User: A histidine sits in a loop at the edge of a mostly helical site on ComFB, a competence protein from Bacillus subtilis. How does this 69-residue minibinder meet it?

Target: MLVNSKEIVMKELLDRYMDQLHMACTCQVCQNDVLALSLNKVSPSYVTDFKKIAYTKAELVDKQKNTAMLVILAESAAVVSESPSDLCQTKQEEAFIN

Starting binder: NLNDASMSPAEVRARIRELERKLAEGPASEEAKEAIRSELRRLQRRADGMSRVEQRFLRILADLVKVIN

A model of the two together, with the target as the first chain:
Amino acid sequence: MLVNSKEIVMKELLDRYMDQLHMACTCQVCQNDVLALSLNKVSPSYVTDFKKIAYTKAELVDKQKNTAMLVILAESAAVVSESPSDLCQTKQEEAFIN
Amino acid sequence: NLNDASMSPAEVRARIRELERKLAEGPASEEAKEAIRSELRRLQRRADGMSRVEQRFLRILADLVKVIN
Repeated sequence: MLVNSKEIVMKELLDRYMDQLHMACTCQVCQNDVLALSLNKVSPSYVTDFKKIAYTKAELVDKQKNTAMLVILAESAAVVSESPSDLCQTKQEEAFIN
Repeated sequence: NLNDASMSPAEVRARIRELERKLAEGPASEEAKEAIRSELRRLQRRADGMSRVEQRFLRILADLVKVIN
């Protein structure tokens, strides 16, 4: 199995700090847009050992090691919140009403 | 088009200042003036959007700092 461990870490950071990210919409589309923007700004770290994924996840969630990733996540959350995709659940609901 | 999509906030503001300077120089025709005004309106809307992103980003950072040990 081949996995980019940065995807795992970034998803954990998004989930852990969601309340501080002030996302205008937290639907799955918006979360995926935030993750995509963030992951495209970090170097990938591929692993093939399933057991190492668990160790990597625990180590990389350390606040001191992940500050740079949190700044990237914050920037992405701000961008998505001000310009959500047309697929955003909130925009879909507003288009139906209007 | 593509050049505008890749511009940083500083580059957008610099372009606005350049066009304001050209408008102040008094272009020869009203068509030239209106072309500059139209571009200024477009760039100002882009700058306003970038300002909202920056303000939200700073608020997010301030709140993250409160919870990071």

Advisor: The binder's third helix hydrogen-bonds to that histidine, H22, through D63 and R56. Binder R52 and R56 form salt bridges with target E82, while binder V53, F57, I60 and L64 cover a largely nonpolar strip. All structures and binding outcomes here are predicted by computation rather than measured.

User: Is the D63T mutant likely to gain or lose affinity?

Advisor: Likely neither; predicted affinity holds, so the start remains the running best. Threonine still touches target Q20 and H22 but lacks aspartate's hydrogen bond to the histidine, suggesting that bond is dispensable here.

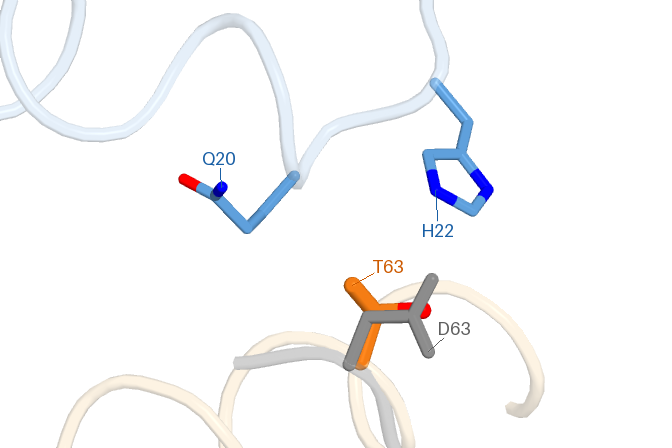
D63T beside target Q20 and H22, with the old side chain gray, the new one orange and target residues blue. Only one of the repeated predictions is pictured each time, with dashes for its possible hydrogen bonds; some don't hold up in repeat predictions, and the text doesn't count them.

User: Would V67I hurt the binder's grip?

Advisor: No, binding is expected to hold steady, and valine stays. Both side chains rest against target Y17 and Q20 from late in helix 3, so the extra carbon finds no new partner.

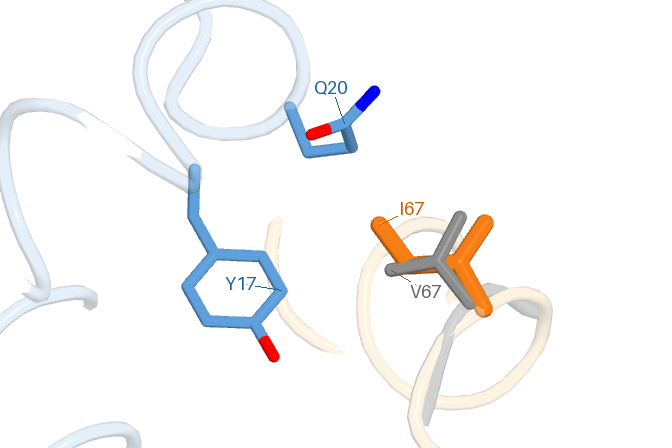
V67I with target Y17 and Q20.

User: Would you keep N69E or drop it?

Advisor: Keep it; predicted binding improves greatly, making this the running best. The binder's terminal asparagine only grazes target K63, and glutamate has no stable contact in this model, so local contacts don't explain the gain. Elsewhere, binder E20 and A24 in helix 1 reach target V71 and A68 respectively, while binder L61 leaves V71. Engaging a second helix may be what helps.

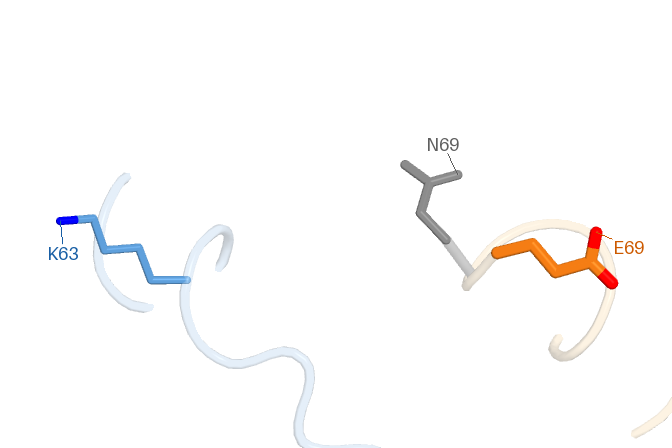
N69E near target K63.

User: Can I order R59Y without worrying about losing binding?

Advisor: Yes, modelled binding is about the same, though the running best keeps arginine. On helix 3, tyrosine lies against target H22, which arginine only brushes, but the closer contact brings no evident benefit.

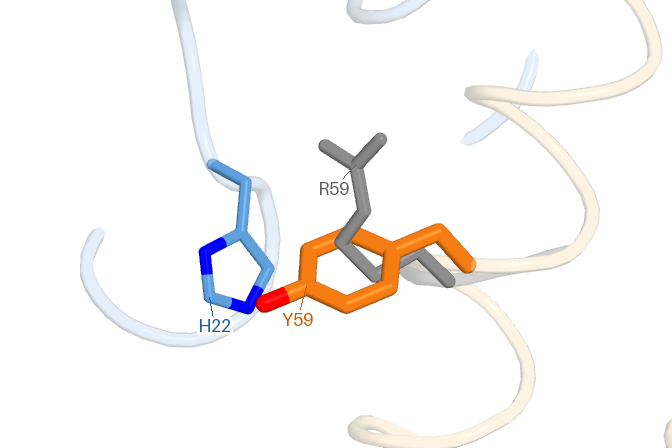
R59Y beside target H22.

User: Assess whether A24Q gains or loses affinity.

Advisor: Neither, by prediction, so alanine stays. This helix 1 position trades contact with target A68 for target V71. Binder R59 gains a hydrogen bond to target H22 while binder R52 loses its salt bridge, changes that may offset each other.

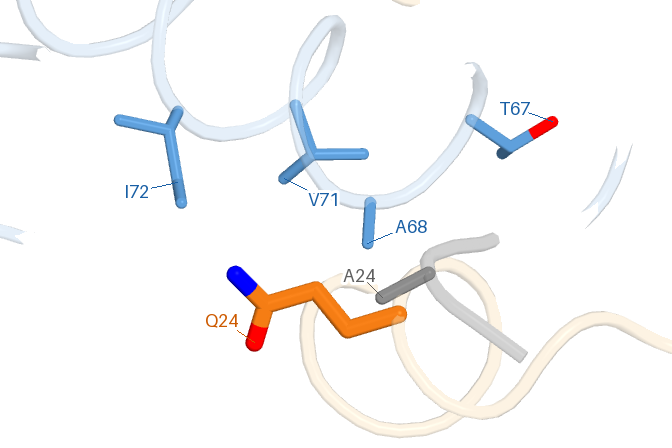
A24Q among target T67, A68, V71 and I72.

User: Would I60V weaken the binder's hold?

Advisor: No, computed binding holds, and isoleucine is retained. From the middle of helix 3, the shorter valine still reaches target L21, H22 and A74 but misses A78. Other contacts shift too, and a new salt bridge from binder R17 to target E75 may help compensate.

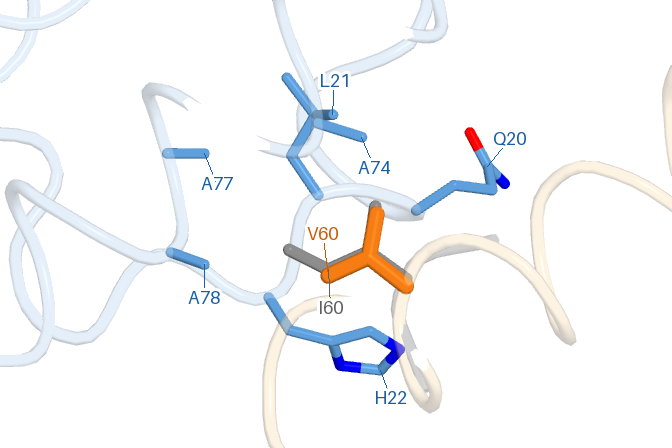
I60V facing target L21, H22, A74 and A78.

User: Should I keep or drop D63S?

Advisor: Keep it; predicted binding improves slightly, and it joins N69E in the running best. Serine preserves the contact with target Q20 and the hydrogen bond to target H22, though it no longer presses against the histidine. Shedding the charge while keeping that bond may be the advantage, since threonine loses both and only ties.

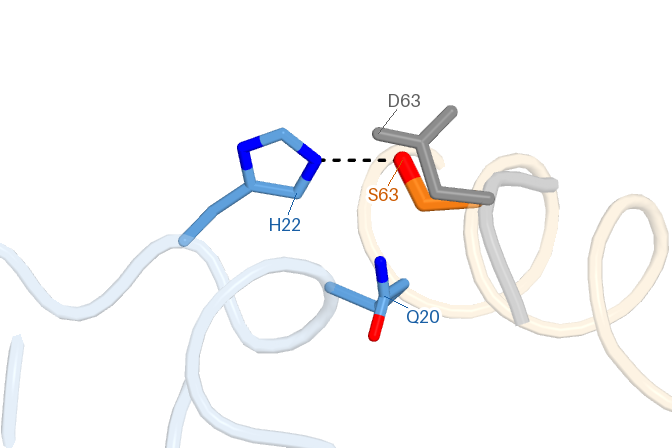
D63S with target Q20 and H22.

User: Is E69L safe to order without losing binding?

Advisor: Yes, binding is predicted to improve slightly, so leucine enters the running best. In the model carrying D63S, binder E69 has a salt bridge to target K63, whereas leucine has no lasting contact. Neighbouring binder I68 now settles against target Y17 and L70, as binder L64 leaves L70. The benefit may therefore be indirect.

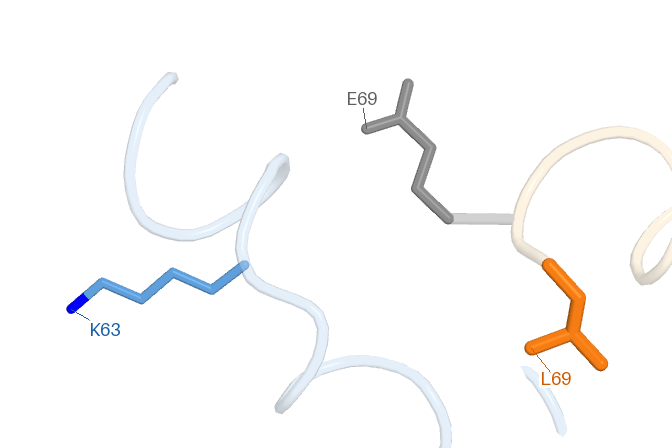
E69L near target K63.

User: Is G49S likely to raise or lower affinity?

Advisor: Probably neither; modelled affinity holds, and glycine stays. Neither residue engages the target consistently from this binder loop. Farther off, binder L23 and A24 lose their backbone hydrogen bonds to target T67, while binder G26 gains one to target Q64.

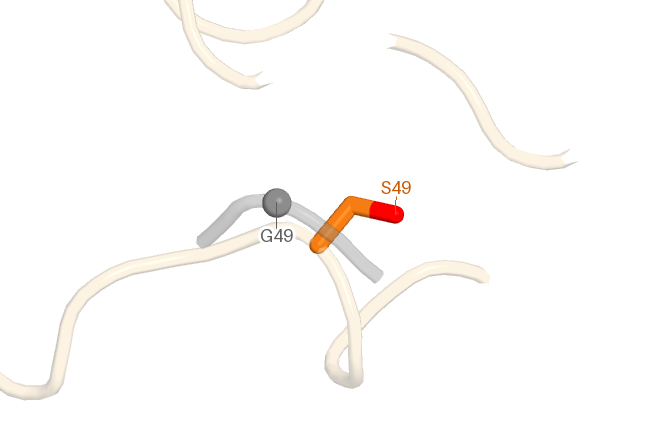
G49S, with no target residue close enough to draw.

User: Would V67I hurt the grip of the current running best?

Advisor: No, predicted binding is again level, and valine stays. Either residue now touches just target Q20, so the added bulk still seems to offer nothing.

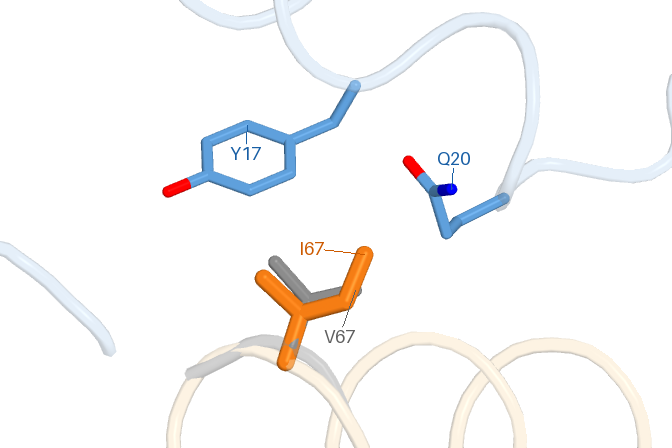
V67I beside target Y17 and Q20.

User: Would you keep the L64I mutation?

Advisor: Either way; computed binding hardly shifts, and the running best keeps leucine. Moving the side chain's branch point swaps contacts with target Y17 and Q20 for one with target L70. This part of helix 3 apparently accepts either hydrophobic shape.

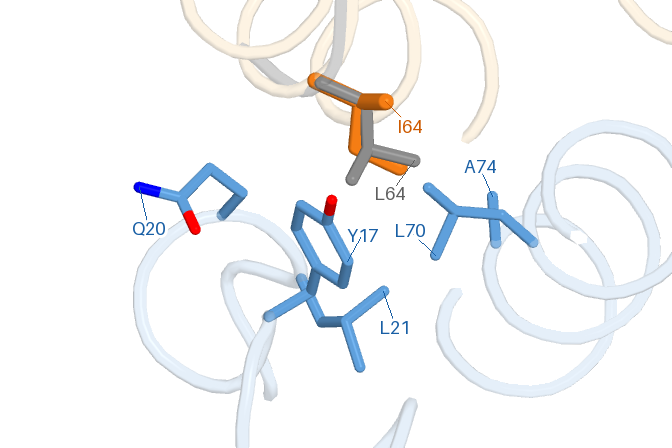
L64I among target Y17, Q20, L21, L70 and A74.

User: Can I order E20Q without sacrificing binding?

Advisor: Yes, binding is expected to hold, though the mutation isn't carried forward. Glutamine keeps helix 1 touching target V71 and replaces a close approach of like charges at target E75 with a hydrogen bond. That looks favorable, and the contacts don't explain why it yields no gain.

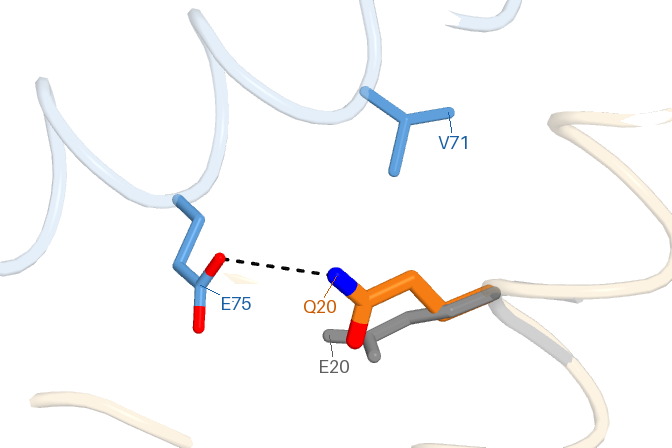
E20Q with target V71 and E75.

User: Assess whether the R56H mutant gains or loses affinity.

Advisor: It is predicted to lose a great deal, so arginine stays. From helix 3, arginine spans the site, hydrogen-bonding to the backbone of target H22, lying along target A78, S81 and E82, and pairing with E82's charge. Histidine keeps the backbone bond and A78 contact, but misses S81 and offers E82 only a hydrogen bond. Its shorter reach and mostly neutral ring probably account for the drop. Helix 1 also loses contacts with target V71 and T67.

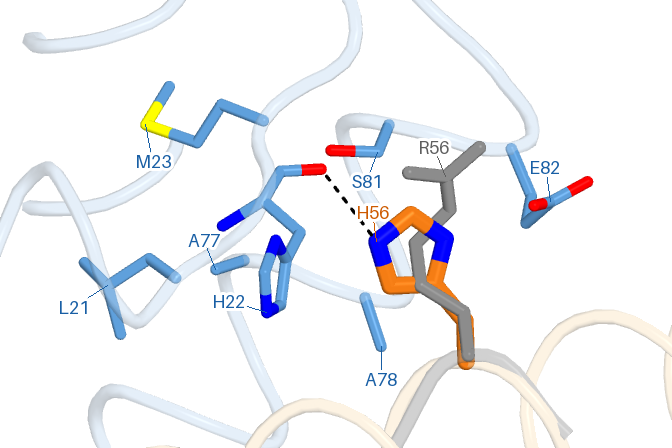
R56H among target H22, A78, S81 and E82.

User: Would V53F hurt the binder's grip?

Advisor: Yes, it sharply weakens predicted binding, and valine stays. Both residues contact target A78, V79 and E82 from early in helix 3. With phenylalanine, binder L61 and L64 gain contacts, but binder E20 leaves target V71 and binder L23 loses its backbone bond to target T67. The ring may be too bulky for this spot, shifting how the binder sits.

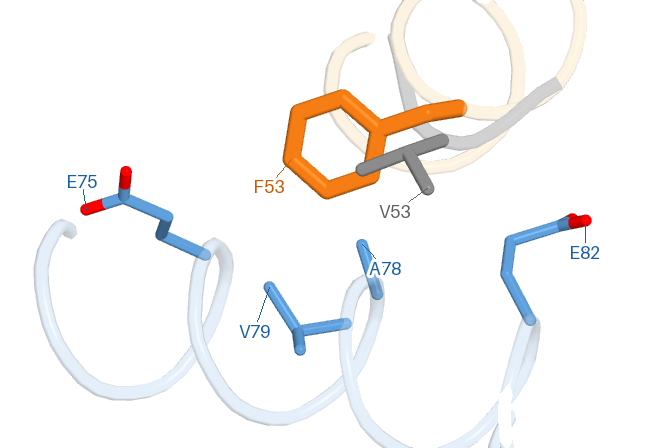
V53F facing target E75, A78, V79 and E82.

User: Would you keep R59Q or drop it?

Advisor: Either way; predicted binding is about the same, so the running best stands. Like tyrosine, glutamine touches target H22 more fully than arginine does, without benefit. The backbone bonds from binder L23 and A24 to target T67 give way to L23 resting against it, suggesting those bonds are replaceable.

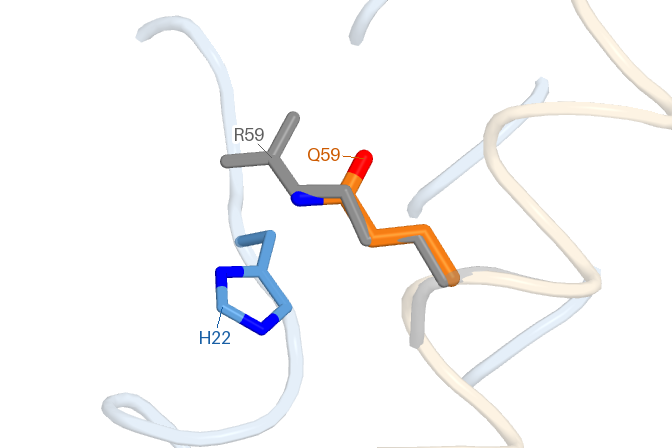
R59Q beside target H22.

User: Which design comes out best, and what does this target want?

Advisor: The best is D63S/N69L, predicted to bind far better than the start: NLNDASMSPAEVRARIRELERKLAEGPASEEAKEAIRSELRRLQRRADGMSRVEQRFLRILASLVKVIL

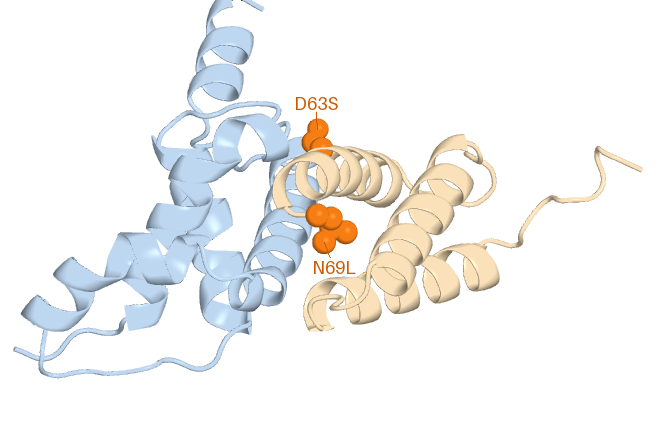
The whole final complex, with the target pale blue, the binder pale orange and the D63S/N69L side chains as orange spheres.

The predictions favor an interface carried by binder helix 3, supported by helix 1 at target T67, A68 and V71. Binder position 56 does better with a long, positive arginine linking target H22 to E82, and position 53 with a compact valine against target A78 and V79. Histidine at 56 and phenylalanine at 53 are the substitutions to avoid.

Hydrophobic binder residues at 57, 60, 64, 67 and 68 cover the rest of the strip, with conservative swaps tolerated at 60, 64 and 67. At binder 63, the models slightly prefer a small, neutral serine that hydrogen-bonds to target H22. At binder 69, they favor glutamate strongly over asparagine, and leucine a little more, apparently through contacts elsewhere. Closer contact from binder 59 or a new hydrogen bond from binder 20 brings no predicted gain, so judge a mutation by how the whole binder sits as well as by its immediate neighbours.